The target was a bacterial T9SS C-terminal target domain-containing protein.

Target sequence: MPIAAELSDPFNPSTQITFSLKENARVSLSVYDVLGRQVASLVDGQMIHGQHTITFDGTTLPSGLYICRLKTDSFSDEIKMLLLK

Starting nanobody (numbered sequentially along the chain): QVQLVESGGGSVQAGGSLRLSCAASGYTSSIFAMGWFRQAPGKEREGVAALDTSGSSTYYADSVKGRFTVSLDNAKNTVYLQMNSLKPEDTALYYCAAEVDRSSSGLLLDGFRYWGQGTQVTVSA

The predicted pose of the binder on its target:
């Protein structure tokens, strides 16, 4: 099932990550820096179908490019987020 | 132990509004999210709307987005559901639920461990 995410670009210090699930699914939503290191795990578990909005708080992170990865059993997608403090 | 008590249900004509409340008591410091589920006769229980106590996560079912608003008063440990533009298909028993185990930010289905007894909402054409 298709999953979509939408972000504001750029952000300081927080942004909202919105996605929709067409069916209940186990979701992993994680954020990585450009070196591939995980800097946040926002969701890891079973979520209800419908629209979810999750705030990512970059207050403790340096300015730069971050990658948000959304994964389910049937789908994965990545988006880039630019934190400008 | 967490206890949840719903109020605000009732009967209304289509196009009307209702506001549900759910007060939590007991060991409320363990609550990380609160929300609303509903079950209509002959249907499976479904999620309606929820949010966490930090304000970082929200959830709305597609069928209610734009018409319903969930909110939380942390000082009173009370979650509300403002229901506008009600339709007959919104008729259901509405349950308050609380998520108490947190391993991540999102609103996790299996983390909703405490449930109220439900409040009936009936919307007539």
């Amino acid at each position: 099932m298709p999953i979509a995410a939408e972000l504001s670009d750029p952000f300081n210090p927080s942004t909202q990550i919105t996605f929709s699930l067409k069916e209940n699914a186990r979701v992993s939503l994680s954020v990585y820096d450009v070196l591939g290191r995980q800097v946040a795990s926002l969701v890891d578990g079973q979520m209800i179908h419908g629209q979810h909005t999750i705030t990512f708080d970059g207050t403790t992170l340096p300015s730069g490019l971050y990658i948000c990865r959304l994964k389910t059993d049937s789908f994965s997608d990545e988006i880039k987020m630019l934190l400008l403090k | 132990q967490v206890q949840l008590v719903e109020s605000g249900g009732g009967s209304v004509q289509a196009g009307g509004s209702l506001r549900l409340s759910c007060a939590a008591s007991g060991y409320t410091s363990s609550i990380f999210a609160m929300g609303w589920f509903r079950q209509a006769p002959g249907k499976e229980r479904e999620g309606v709307a929820a949010l966490d106590t930090s304000g970082s996560s929200t959830y709305y079912a597609d069928s209610v987005k734009g018409r319903f608003t969930v909110s939380l008063d942390n000082a009173k440990n009370t979650v509300y559901l403002q229901m506008n533009s009600l339709k007959p298909e919104d008729t259901a028993l509405y349950y308050c639920a609380a998520e108490v185990d947190r391993s991540s930010s999102g609103l996790l289905l299996d983390g909703f461990r405490y449930w109220g007894q439900g409040t009936q909402v009936t919307v007539s054409a």

All structures and binding effects described here were predictions, drawn from computer-generated interfaces rather than measured.

The first variant combined Ser103→Asp and Leu107→Phe in the binder's CDR3, and according to the structural model it decreased binding sharply. Ser103 had only grazed target Asp44, and Leu107 had lain at the fringe of target Gln46, Met47 and His52. The variant could not be placed reliably on the target. Repulsion from Asp44 or crowding by the aromatic ring might have been responsible, but the two edits were not separated.

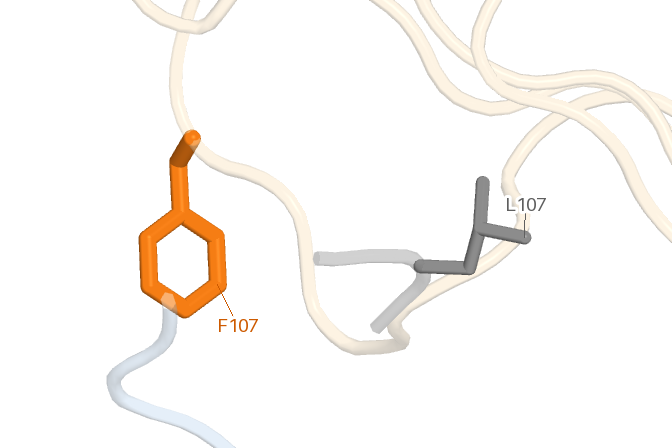
Leu107→Phe, with the variant laid onto the earlier design's pose, the old side chain gray and the new one orange; no target residue, otherwise shown in blue, was near enough to draw. Dashes in these pictures mark polar contacts in a single prediction; the text goes by what most predictions agree on, which may be fewer bonds.

Ser54→Asp in CDR2, when compared with the current lead (still the starting design), produced about equivalent predicted binding. Neither side chain made a lasting contact with the target, so the added negative charge presumably had no partner to attract or repel. The edit was not carried forward.

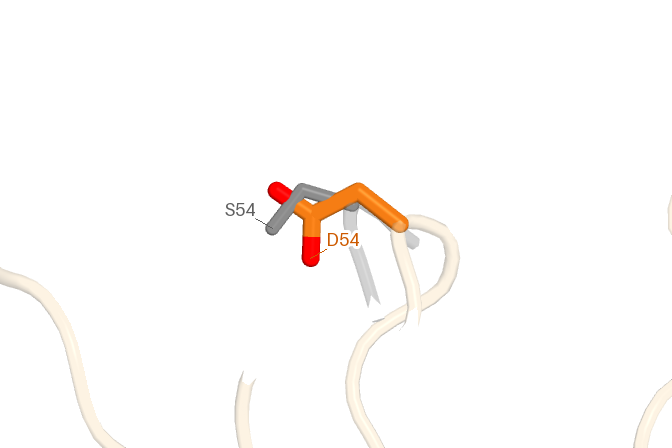
Ser54→Asp, with no target residue near enough to draw.

When Ser57→Leu in CDR2 and Leu107→Ile in CDR3 were introduced, the modelled complex was much weaker. Ser57 had brushed target Thr53 and Ile54, Leu107 had been similarly peripheral, and the variant had no dependable binding geometry. Leucine might have been too large at 57, or branching near the backbone might have disturbed the loop at 107. Both variants altering Leu107 had fared badly, although each carried a second edit.

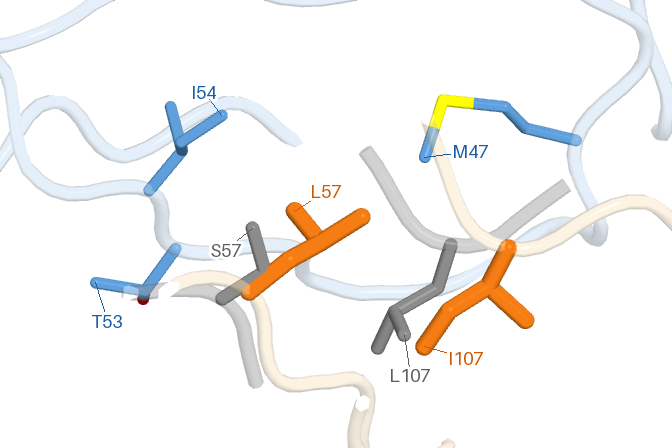
Ser57→Leu and Leu107→Ile, with target Met47, Thr53 and Ile54.

The Thr58→Tyr and Tyr59→Phe variant, edited in CDR2, was expected to bind more strongly than the current lead. Tyr58 kept the main-chain hydrogen bond that threonine had made with target Thr53 and also rested against that residue. Phe59 stayed against target Ile48 and His52, but gave up the contact with Gly50 and the hydrogen bond to the His49 backbone. Binder Ser56 gained packing against target Thr55. An aromatic ring at 58 plausibly buried more of the target strand, though this comparison could not apportion the credit. Both edits entered the current lead.

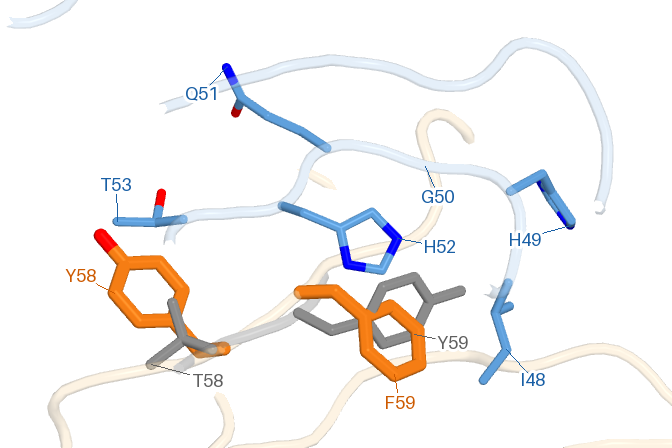
Thr58→Tyr and Tyr59→Phe, with target residues Ile48 through Thr53.

The Leu108→Gln variant, edited in CDR3, was assessed against the current lead, and its predicted binding was judged worse. Leucine had lain against target Gly45, whereas glutamine only skimmed the stretch from Asp44 to Met47. Glycine leaves a flat patch of backbone that a nonpolar side chain can cover, and the polar amide apparently offered nothing in exchange. Leu108 was retained.

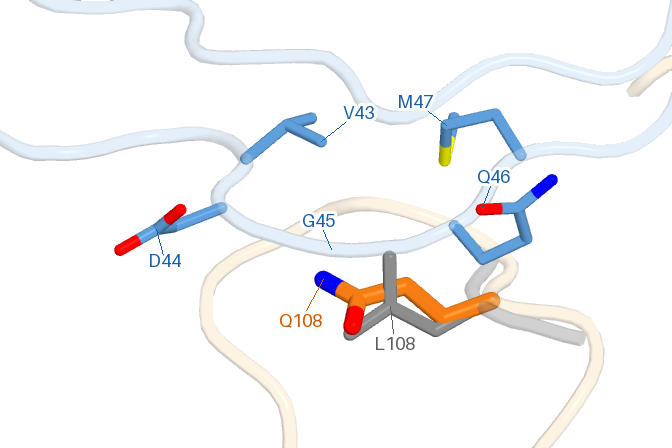
Leu108→Gln, with target residues Val43 through Met47.

According to the structural model, Gly106→Phe in CDR3 greatly decreased binding. Glycine had formed a main-chain hydrogen bond with target Leu42, but phenylalanine merely brushed target Ile54. Neighbouring binder Ser105 lost both its hydrogen bond and its packing with Leu42, and binder Ser56 lost its packing against target Thr55. A new contact between binder Phe59 and target Gly50 did not compensate. The ring probably pushed the loop away from the target's backbone.

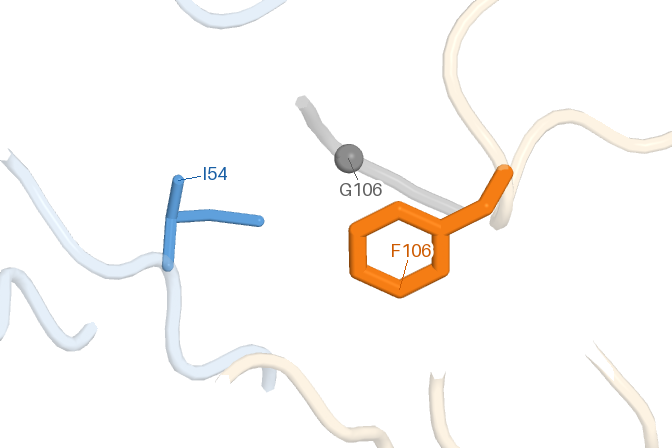
Gly106→Phe, with the old binder laid onto the new pose and target Ile54 drawn.

Gly106→Pro, when compared with the current lead, produced looser predicted binding. Proline, which lacks a backbone NH and restricts the chain's angles, made only marginal contact with target Leu42. Binder Ser105 again lost its hold on Leu42, settling against target Val43 instead, and binder Ser56 lost its backbone-to-backbone bond with target Thr55. Together, the two replacements suggested that this loop needed glycine's small size and flexibility to approach Leu42.

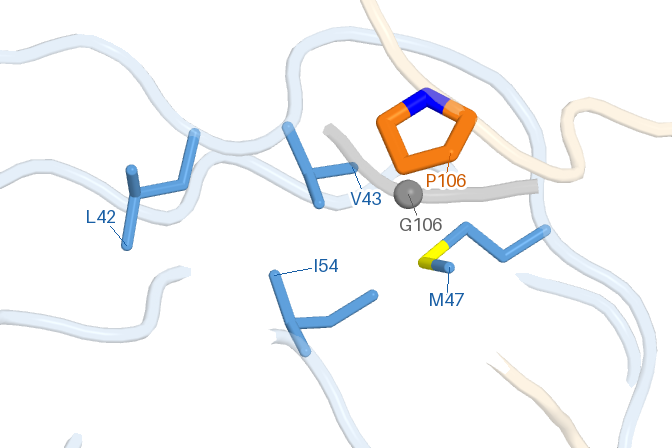
Gly106→Pro, with target Leu42, Val43, Met47 and Ile54.

When Ser56→Arg in CDR2 and Ser105→Ala in CDR3 were introduced, the modelled complex was essentially no different in strength. Arg56 lost the backbone-to-backbone bond with target Thr55, but still lay against that residue and hydrogen-bonded to it through its own main chain. Ala105 reproduced serine's main-chain bond and packing with target Leu42, suggesting that the hydroxyl was dispensable there. Neither edit was kept.

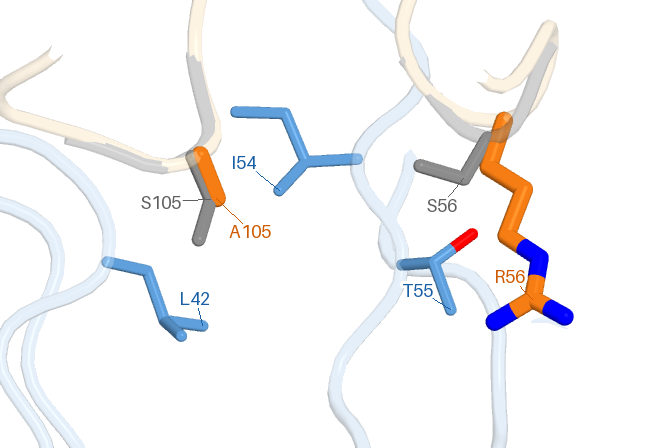
Ser56→Arg and Ser105→Ala, with target Leu42, Ile54 and Thr55.

The Ser57→Ala variant was expected to bind more strongly than the current lead. Serine had lightly touched target Thr53, Ile54 and Thr55, and alanine remained just as peripheral beside Thr53 and Ile54. Elsewhere, binder Ser104 gained a hydrogen bond to the backbone of target Leu42, while binder Ser56 lost its packing against Thr55. The local contacts did not explain the gain, though removing an unpartnered hydroxyl near isoleucine might have helped. Ala57 joined Tyr58 and Phe59 in the current lead.

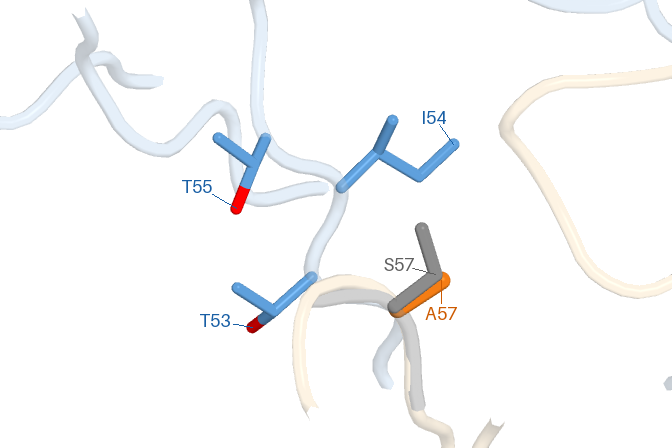
Ser57→Ala, with target Thr53, Ile54 and Thr55.

The Phe59→Tyr variant, a reversion to the starting residue, was assessed against the current lead, and its predicted binding was judged worse. Tyrosine kept the contacts with target Ile48 and His52 and recovered both the contact with Gly50 and the hydrogen bond to the His49 backbone. These added contacts did not account for the decline; perhaps the hydroxyl cost more to strip of water than its bond returned. The comparison isolated a preference for Phe59 in this background, and it was retained.

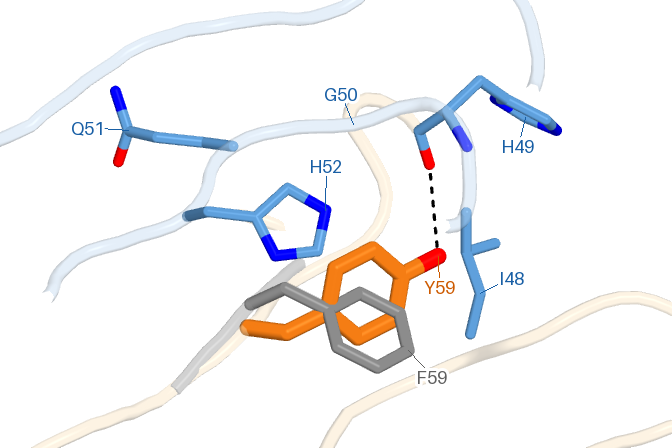
Phe59→Tyr, with target residues Ile48 through His52.

According to the structural model, Ser105→Thr left binding about unchanged. Threonine preserved the main-chain bond and packing with target Leu42 and additionally reached target Ile54, to no evident benefit. As with alanine earlier, a small residue that maintained the backbone pairing seemed sufficient. Ser105 stayed.

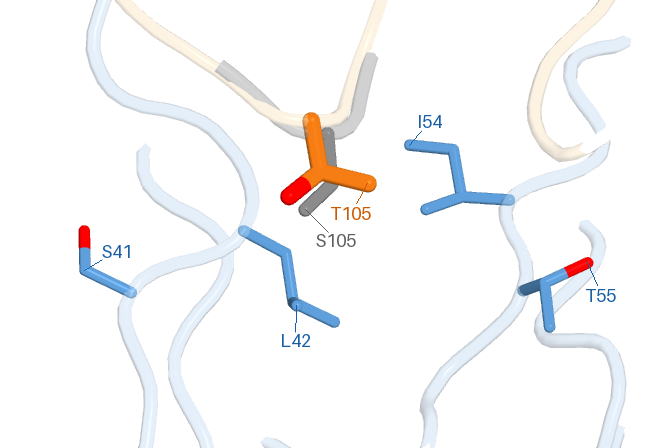
Ser105→Thr, with target Ser41, Leu42, Ile54 and Thr55.

Ser104→Ala in CDR3, when compared with the current lead, produced far looser predicted binding. The serine side chain had hydrogen-bonded to the backbone of target Leu42, whereas alanine made no persistent contact. Because the edit removed only a hydroxyl, that group appeared to be an important anchor for the loop, in contrast to the one next door at 105.

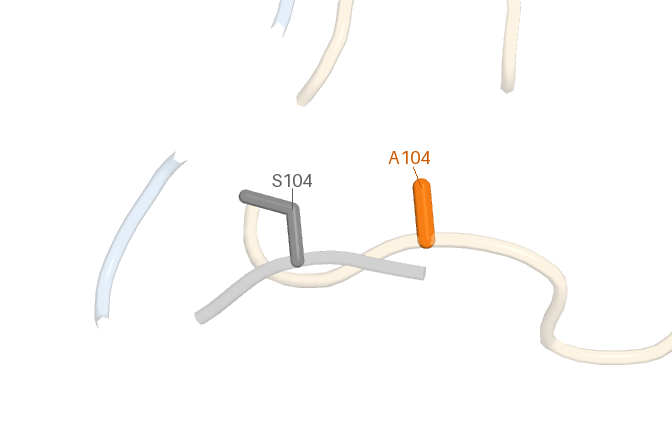
Ser104→Ala, with the old binder laid onto the new pose and no target residue near enough to draw.

When Ser56→Gln and Ser105→Ile were introduced, the modelled complex was much weaker. The two serines had made main-chain bonds with target Thr55 and Leu42, respectively, and no trustworthy arrangement emerged without them. Size alone at 56 seemed an unlikely cause, since arginine had been tolerated in an earlier pair. Isoleucine might have exceeded the space that accommodated alanine and threonine at 105, but neither edit was tested alone.

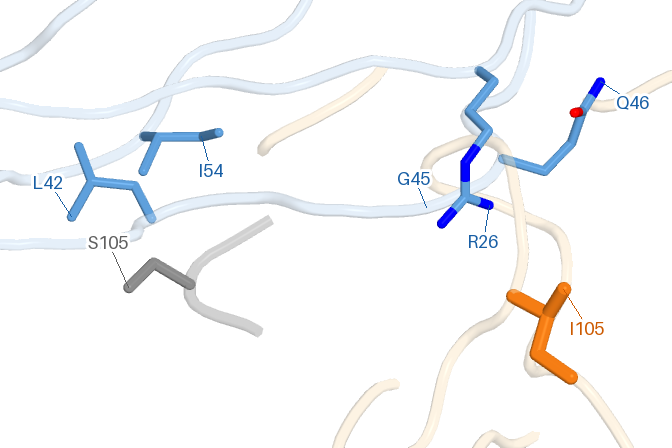
Ser105→Ile, with the variant laid onto the earlier design's pose and target Arg26, Leu42, Gly45, Gln46 and Ile54 drawn.

The Ser56→Gly and Phe112→Lys variant was expected to bind far more weakly than the current lead. Ser56 had bonded to target Thr55 through its backbone, and Phe112 in CDR3 had only grazed target Ile48. The variant's position on the target was unresolved. Glycine might have made CDR2 too flexible, or lysine might have removed hydrophobic support for CDR3; the contacts could not distinguish these possibilities.

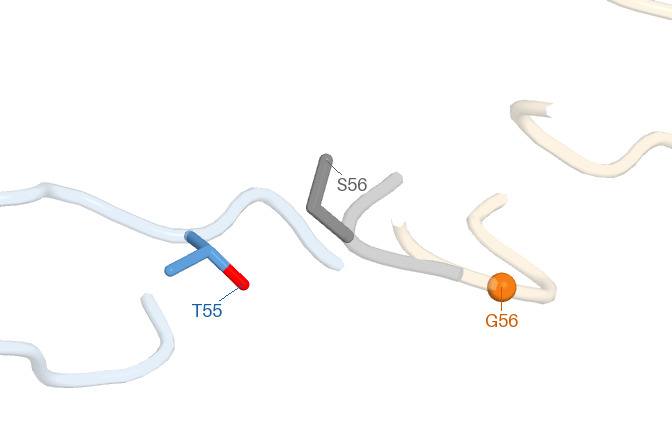
Ser56→Gly, with the variant laid onto the earlier design's pose and target Thr55 drawn.

The Tyr58→Ala and Leu109→Ala variant was assessed against the current lead, and its predicted binding was judged far worse. Tyr58 had lain against target Thr53, and Leu109 in CDR3 against target Gln46 and Ile48, with main-chain bonds to Thr53 and Gln46, respectively. No credible complex was obtained. Alanine can in principle make the same backbone bonds, so lost side-chain packing at one or both sites was the likelier cause.

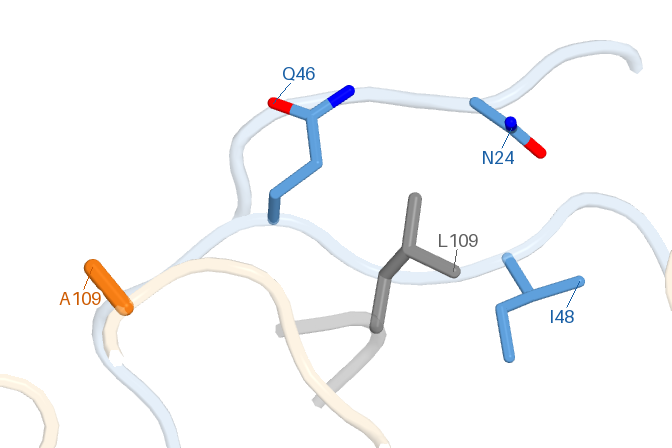
Leu109→Ala, with the variant laid onto the earlier design's pose and target Asn24, Gln46 and Ile48 drawn.

According to the structural model, Gly106→Gln together with Leu109→Gln decreased binding severely. In the current lead, Gly106 had only light contacts with target Leu42, Val43, Met47 and Ile54, while Leu109 covered Gln46 and Ile48. This variant also lacked a well-defined docking position. The result was consistent with little room at 106 and a need for nonpolar bulk at 109, without establishing either separately.

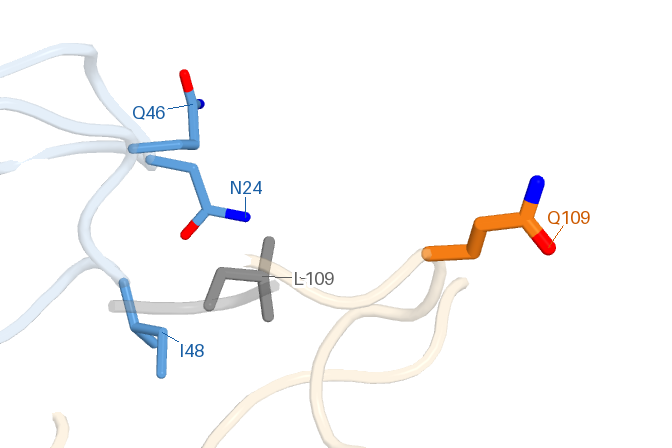
Leu109→Gln, with the variant laid onto the earlier design's pose and target Asn24, Gln46 and Ile48 drawn.

The best design overall carried Ser57→Ala, Thr58→Tyr and Tyr59→Phe. It was predicted to bind far better than the starting nanobody, with moderate confidence in the modelled interface.

Final sequence: QVQLVESGGGSVQAGGSLRLSCAASGYTSSIFAMGWFRQAPGKEREGVAALDTSGSAYFYADSVKGRFTVSLDNAKNTVYLQMNSLKPEDTALYYCAAEVDRSSSGLLLDGFRYWGQGTQVTVSA

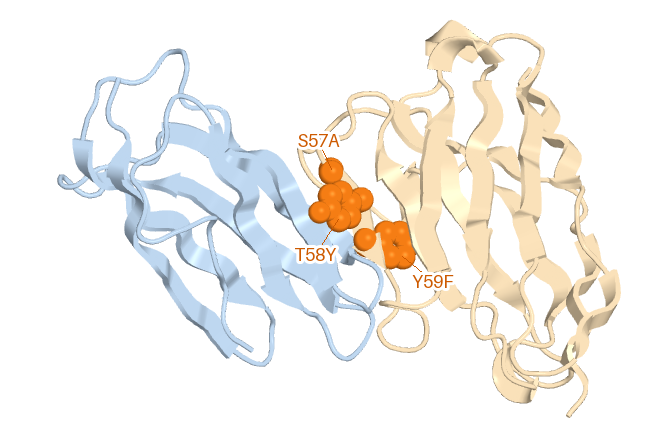
The whole final complex, with the target pale blue, the binder pale orange and the side chains that differed from the start as orange spheres.

The predictions favored a binder that paired with the target's strands through main-chain hydrogen bonds and covered the adjacent surface with nonpolar side chains. Binder Ser56, Tyr58 and Tyr60 followed target Thr55, Thr53 and Gln51, while binder Ser105 and Leu109 paired with target Leu42 and Gln46. Binder Phe37, Phe59 and Leu109 converged on target Ile48, and binder Lys65 hydrogen-bonded to target Gln51. Phe37, Tyr60 and Lys65 were never varied.

In CDR2, the predictions favored alanine over serine at 57 and phenylalanine over tyrosine at 59, with tyrosine at 58 supported only as part of a pair. In CDR3, they favored the serine hydroxyl at 104, a small residue at 105, glycine at 106 and leucine at 108 and, less directly, at 109. They argued against bulk or rigidity at 106, removing the hydroxyl at 104 and placing a polar amide over target Gly45. Paired edits further counselled caution about enlarging 57, placing isoleucine at 105, shrinking 58 or 109, and replacing Leu107 or Phe112.